The target was the copper chaperone PCu(A)C from Hyphomicrobiales.

Target sequence: MTLTVEHAEILIADGDGSPARGFLTIWNGTDTHAYLAKVSSEAFANIRLMRTPFNSDDDAAGPVGGPLLVPAHAELQMRIGGIHLLLADPASPIDQSESQRLMLIFDDGQEVEVSAYLVPSSDRLTSHRHGEADRSAN

Starting nanobody, numbered sequentially along the chain: QVQLVESGGGLVQAGGSLRLSCAASGITFSDFNMAWYRQDPGKQRALVARITRTGTTKYDDSVKGRFTISRDNAKNTVHLQMNSLKPEDTAVYYCNATDYVEDLNYWGQGTQVTVSS

This is the structural model for those sequences.
């Protein structure tokens, strides 16, 4: 029974200068709730948790107020149009051929590290559920 | 706390039937899409059948015509009626509940189905 990040991708803005967006799949296989407080990386100086309200445009996205709950025996699957990371202020030019390390910091002090792969456009995003192979997100 | 509890698995001979049940608590059941997945030893989980909040179903091709997914929103349950079972249906079967509003999904602990030839 573990708390893991089983999938991580960073969508680089398609040439328009917008901040990058991160999409994680977080599996909580434990019997206790997990509360994600912060995500950090040496690659980006400013990382925020964001939520696009249900059935709203992405420009309606706002910060998540407080730690993000990942319930026991549940999986949080970040997506366009939902919960996502906003990754800004890159420390150096982004090399799209490399993965970027992300550190998830939970409010109980747990830390989970994952390597996120960079994708150049939203049609290249994949999806993942616990125990599944990656597949096109459409 | 959300719980999904599967039952109804067991050992059955080929050609037989089983009815799997998944009881959900701690969710507003009518707001969730429900599904059954299976996992063979050493393999990844695969969708068997799904039923949406509104009752629309989808089946893996290998089970069409033999398996039927249904839901009872009054009892907070989803079922998988498994007919004409084959040894290839042997797997652990998992209940899944998905909430697209909150970007969350939940898994049960699984129930073993074993079909002997």
């Amino acid at each position: 029974m573990t708390l893991t990040v089983e999938h991580a991708e960073i969508l680089i803005a398609d040439g328009d200068g917008s901040p990058a967006r991160g999409f994680l799949t977080i599996w909580n296989g434990t019997d206790t709730h997990a509360y994600l407080a912060k995500v950090s990386s040496e690659a980006f100086a400013n990382i925020r948790l964001m939520r696009t309200p249900f059935n709203s445009d992405d420009d309606a996205a706002g910060p998540v107020g407080g730690p993000l709950l990942v319930p026991a025996h549940a999986e949080l699957q970040m997506r366009i149009g939902g919960i996502h990371l906003l990754l800004a202020d890159p420390a150096s030019p982004i090399d799209q051929s490399e993965s970027q390390r992300l550190m998830l910091i939970f409010d109980d002090g747990q830390e989970v590290e994952v390597s996120a792969y960079l994708v150049p456009s939203s049609d290249r995003l994949t999806s993942h559920r616990h125990g599944e192979a990656d597949r096109s997100a459409n | 706390q959300v719980q999904l509890v599967e039952s109804g698995g067991g050992l059955v001979q080929a050609g037989g039937s089983l009815r799997l049940s998944c009881a959900a608590s701690g969710i507003t059941f009518s707001d969730f899409n429900m599904a059954w997945y299976r996992q063979d030893p050493g393999k990844q989980r695969a969708l068997v059948a799904r039923i949406t909040r509104t009752g629309t179903t989808k089946y893996d091709d290998s089970v069409k015509g033999r398996f039927t997914i249904s839901r009872d929103n009054a009892k907070n349950t989803v079922h998988l009626q498994m007919n004409s079972l084959k040894p290839e249906d042997t797997a652990v079967y998992y209940c899944n509940a998905t909430d697209y509003v909150e970007d969350l999904n939940y898994w049960g602990q699984g129930t073993q189905v074993t079909v002997s030839s």

Nothing was measured in the laboratory, and every structure and outcome described here was a computed prediction.

In the first trial, T98I+D103Q+L104Y gave a loss of predicted affinity. In the starting binder's CDR3 loop, Thr98 had hydrogen-bonded to target Arg129, Asp103 had formed a salt bridge with target Arg79, and Leu104 had rested against target Pro71 and Leu76. The variant could not be placed reliably, so its contacts offered no explanation.

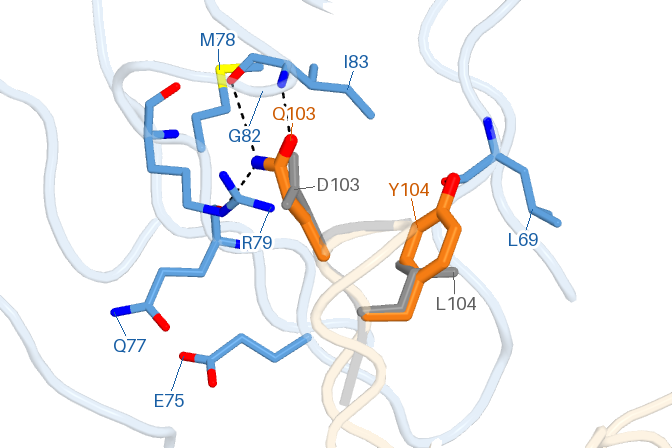
D103Q and L104Y near target Leu69, Gln77, Arg79 and Ile83, with old side chains gray, new ones orange and target residues blue. Here and below, any dashes link polar atoms that lie close in one sampled model; the text goes by what most predictions agree on, which may be fewer bonds.

Judged against the starting design, Y100F+E102D+Y106M conferred diminished predicted binding. The replacements removed the hydroxyl of binder Tyr100, a hydrogen-bond partner of target Arg129, shortened the acid that paired with target Arg51, and took away the ring lying against target Pro71 and Ala74. No dependable pose emerged.

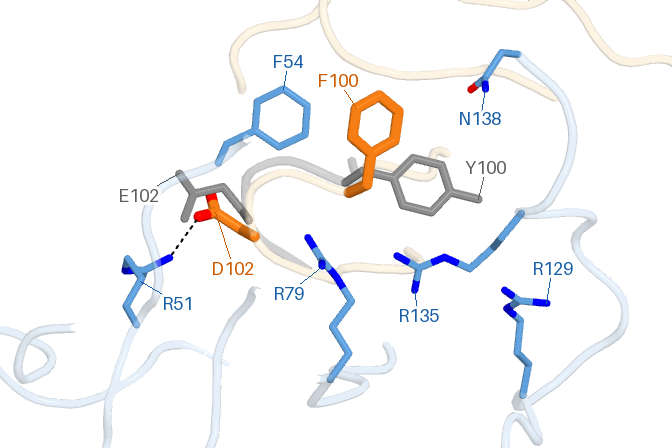
Y100F and E102D with target Arg51, Phe54, Arg79 and Arg129.

With D31S+E102R+D103N, the binder was expected to bind less strongly. Its CDR1 residue Asp31 had made no lasting contact, but the other replacements removed acids paired with target Arg51 and Arg79. Lost charge complementarity was a possible cause, although the variant's position remained uncertain.

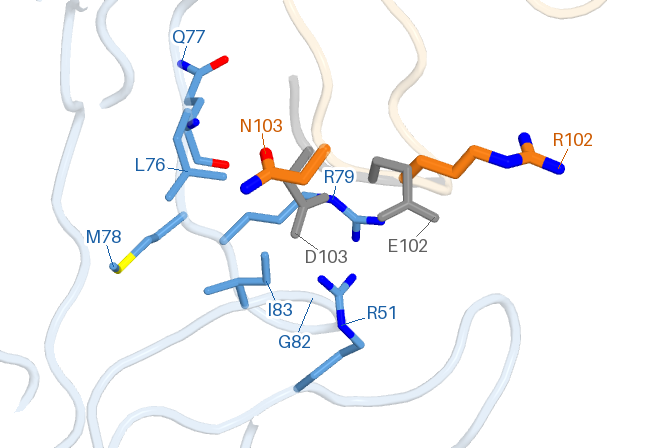
D103N and E102R, overlaid on the earlier pose, with target Arg51, Gln77 and Arg79.

The set N96Q+Y100T+L104K fell far below the starting design in the predictions. Binder Asn96 and Tyr100 had both hydrogen-bonded to target Arg129, and Lys104 put a charge where leucine had met nonpolar target Pro71 and Leu76. The modelled complex was too uncertain to separate these effects.

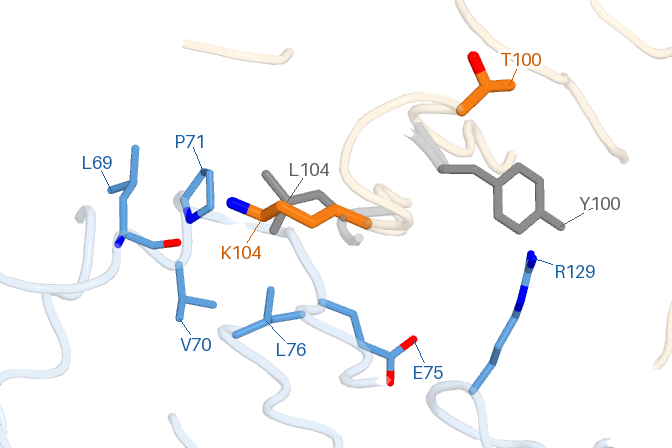
Y100T and L104K, overlaid on the earlier pose, with target Pro71, Leu76 and Arg129.

The computed effect of T54G+T98L+N105D was strongly unfavorable. Binder Thr54, in CDR2, had no regular partner, while leucine could not reproduce Thr98's hydrogen bond to target Arg129. Binder Asn105 had bonded to target Glu75, which aspartate might repel, but no trustworthy pose was available to confirm this.

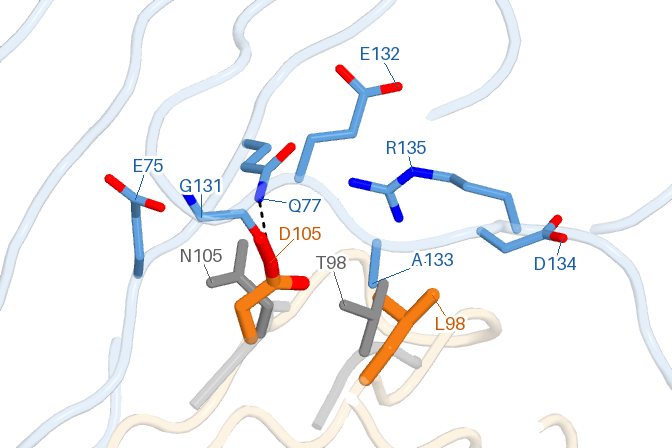
N105D and T98L with target Glu75, Gln77 and Gly131 to Arg135.

When D103Q+L104Y+Y106M was evaluated, the result was a tighter predicted binder, which became the best design so far. In a shifted pose, binder Gln103 gave up the salt bridge but retained backbone pairing with target Gln77, bonded to the backbone of Gln77 and Ile83, and lay against Arg79, Gly82 and Ile83. Binder Tyr104 kept leucine's nonpolar contacts and added a hydrogen bond to the target's Leu69 backbone, while Met106 touched only target Ala74. Binder Tyr100 now met target Phe54, and Val101 took over its backbone bond to target Arg79.

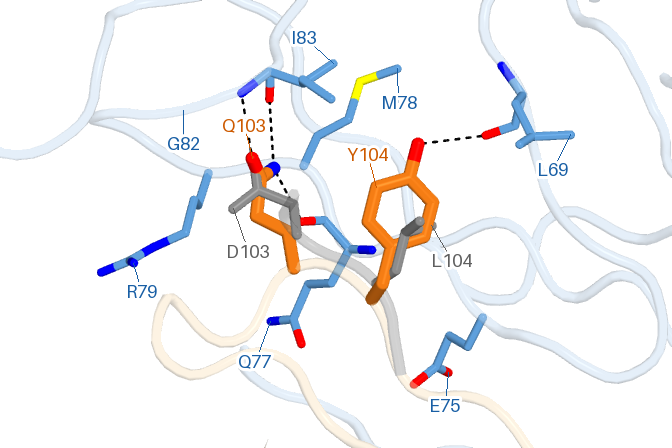
D103Q and L104Y with target Leu69, Gln77, Arg79, Gly82 and Ile83.

Variant Y100L+E102Y+Q103S lost predicted affinity relative to this new design. Binder Leu100 still touched target Phe54, but Tyr102 found no stable partner, whereas Glu102 had been paired with target Arg129. Binder Ser103 kept only the backbone pairing with target Gln77, probably being too short to reach Gly82 and Ile83.

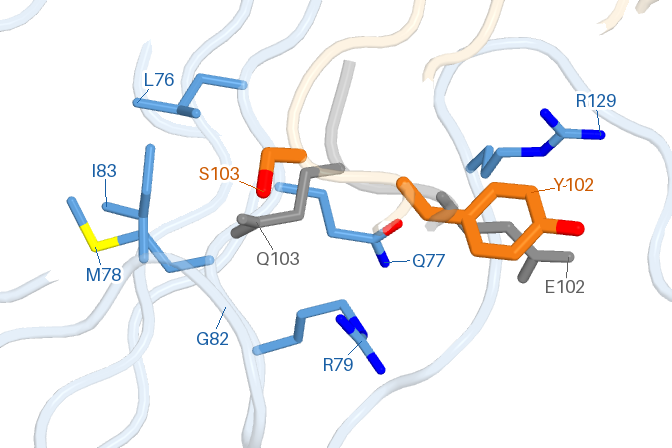
Q103S and E102Y with target Gln77, Gly82, Ile83 and Arg129.

Compared with the best design so far, Y100V alone greatly diminished predicted binding. Valine touched target Phe54 as tyrosine had, so the contacts did not explain the loss. A broad six-membered ring may have covered Phe54, or supported the binder's loop, better than a small branched side chain.

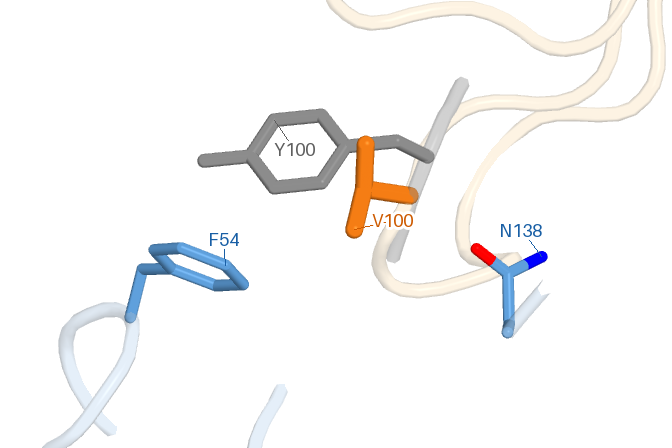
Y100V with target Phe54 and Asn138.

Edited by E102R+Y104F+N105Q, the binder was expected to bind much less strongly. Its Arg102 reversed the charge that had paired with target Arg129, Phe104 lacked the hydroxyl for bonding to target Leu69, and Gln105 lengthened the residue beside target Glu75. The variant's placement was unresolved, leaving each explanation tentative.

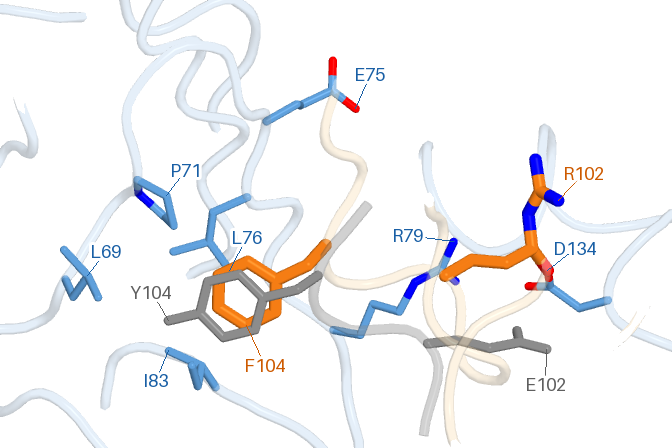
Y104F and E102R with target Leu69, Pro71, Leu76 and Arg79.

The combination V101I+Y104Q+N105D underperformed the best design so far by a wide computed margin. It enlarged the binder residue touching target Phe54, removed the ring against target Pro71 and Leu76, and again set an acid near target Glu75. No credible complex was obtained.

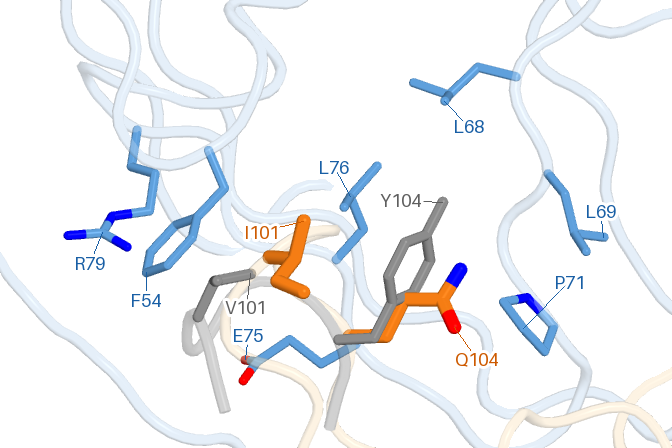
V101I and Y104Q, overlaid on the earlier pose, with target Phe54, Leu69, Pro71 and Leu76.

For Y100H+Q103R+Y104D, the predicted effect was strongly unfavorable. Histidine offered target Phe54 a smaller, more polar ring, arginine brought positive charge near target Arg79, and aspartate faced nonpolar target Pro71 and Leu76. These mismatches were inferred from the earlier pose, since the variant had no reliable one.

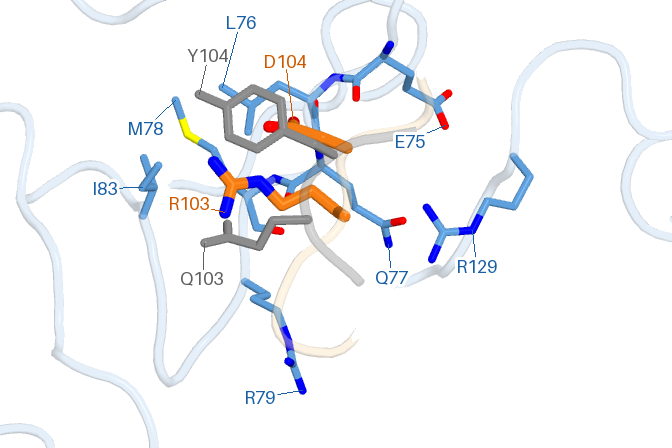
Q103R and Y104D, overlaid on the earlier pose, with target Leu76, Gln77, Arg79 and Ile83.

Evaluated alone, T98I produced a tighter predicted binder and was carried forward. Binder Thr98 had by then only grazed target Arg129, and isoleucine made no persistent contact, although binder Met106 gained one with target Pro71. The benefit may have come indirectly, through the loop's shape. This design differed from the first trial's variant only by Y106M, so methionine was favored over tyrosine in this background.

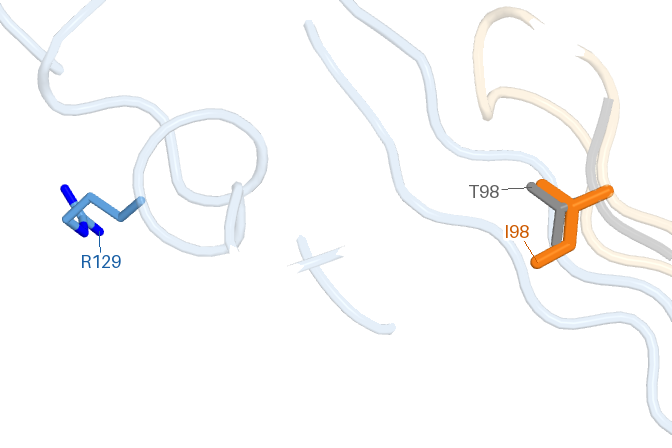
T98I with target Arg129.

Variant Y100F+V101M+E102D gained predicted affinity and became the best design so far. Binder Phe100 and Met101 preserved the contacts with target Phe54, and Met101 kept the backbone bond to target Arg79. Whereas Glu102 had by then only brushed target Gln77 and Arg79, Asp102 bonded through its backbone to Gln77, and both touched target His130 and bonded to its backbone. As the pose shifted, binder Ile98 and Asn105 also reached His130. The shorter acid may have suited this arrangement, but no replacement could be credited individually.

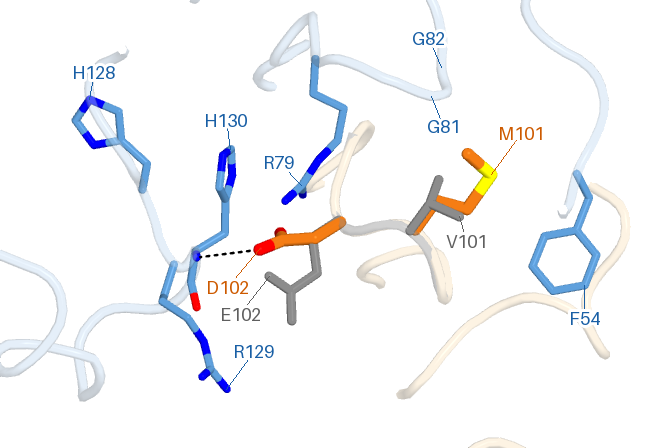
E102D and V101M with target Phe54, Arg79 and His130.

Judged against that design, F100V+Q103I+Y104M conferred greatly diminished predicted binding. Binder Val100 still touched target Phe54, but Ile103 and Met104, despite retaining nonpolar contacts, lost the side-chain hydrogen bonds to the backbone of target Gln77, Ile83 and Leu69. The pose moved, and binder Asp102 lost its bonds too. Greasy contact alone appeared insufficient here.

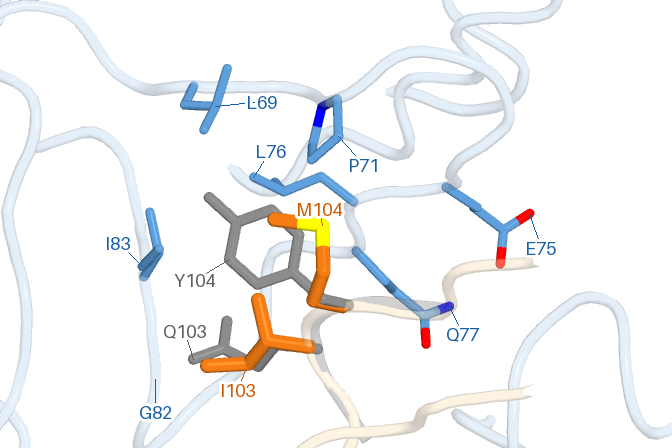
Q103I and Y104M with target Leu69, Leu76, Gln77 and Ile83.

With F100L+Q103R+Y104F, the binder was expected to bind far less strongly. The replacements removed the ring against target Phe54, the amide bonded to target Gln77 and Ile83, and the hydroxyl directed at target Leu69. The variant could not be positioned with confidence, so their contributions remained unknown.

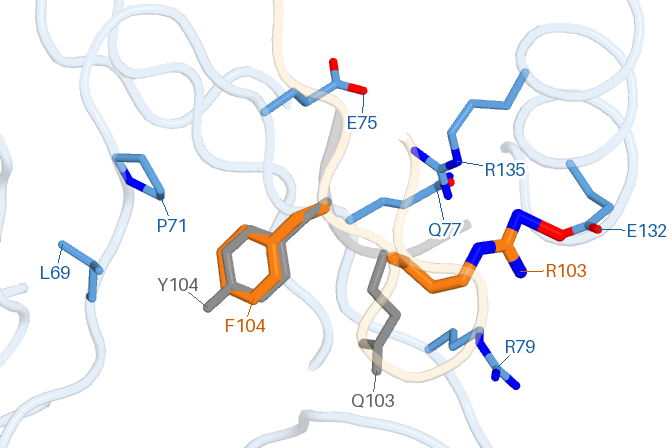
Q103R and Y104F with target Leu69, Pro71, Gln77 and Arg79.

The single replacement N105K fell far short of the best design so far in predicted binding. Lysine kept the backbone pairing with target Glu75 but formed no salt bridge and lost asparagine's contact with target His130. The pose shifted, binder Ile98 left His130, and Asp102 lost its bonds to target Gln77 and His130. A compact, neutral side chain seemed to fit this junction better.

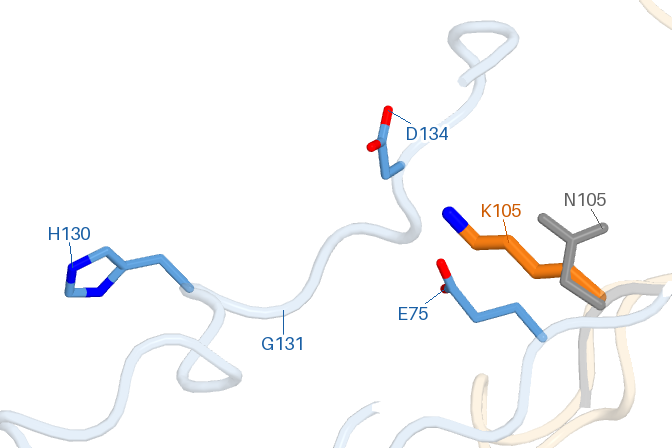
N105K with target Glu75, His130, Gly131 and Asp134.

The best design overall carried T98I+Y100F+V101M+E102D+D103Q+L104Y+Y106M. It was predicted to bind far better than the start, with moderate confidence in its interface.

Final sequence: QVQLVESGGGLVQAGGSLRLSCAASGITFSDFNMAWYRQDPGKQRALVARITRTGTTKYDDSVKGRFTISRDNAKNTVHLQMNSLKPEDTAVYYCNAIDFMDQYNMWGQGTQVTVSS

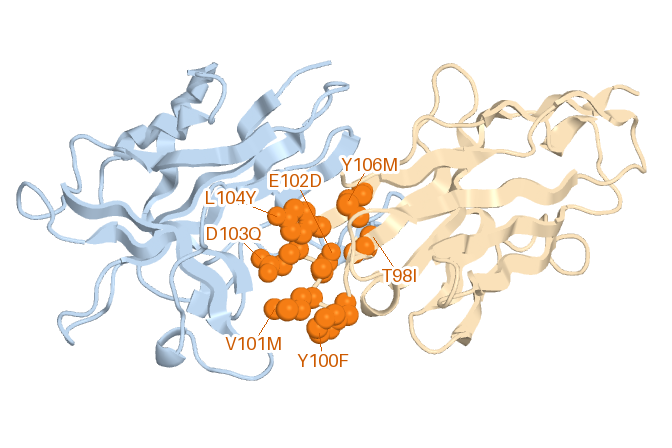
The final complex, with the target pale blue, the binder pale orange and the changed side chains as orange spheres.

The predictions favored a CDR3 whose backbone paired with the target strand at Glu75 and Gln77, supported by framework Val2 and Trp107 against target Pro71 and Trp27, respectively. On the binder, they favored a six-membered aromatic ring at 100 and a nonpolar residue at 101 against target Phe54, with Ile98, Asp102 and Asn105 around target His130. Glutamine at 103 and tyrosine at 104 combined packing with hydrogen bonds to the target's backbone, and methionine at 106 covered target Pro71 and Ala74. Several of these preferences rested on combined replacements and depended on the surrounding sequence. The clearest choices to avoid were valine at 100 and lysine at 105, while arginine at 102 or 103, charge at 104 and aspartate at 105 appeared only in combinations predicted to weaken binding.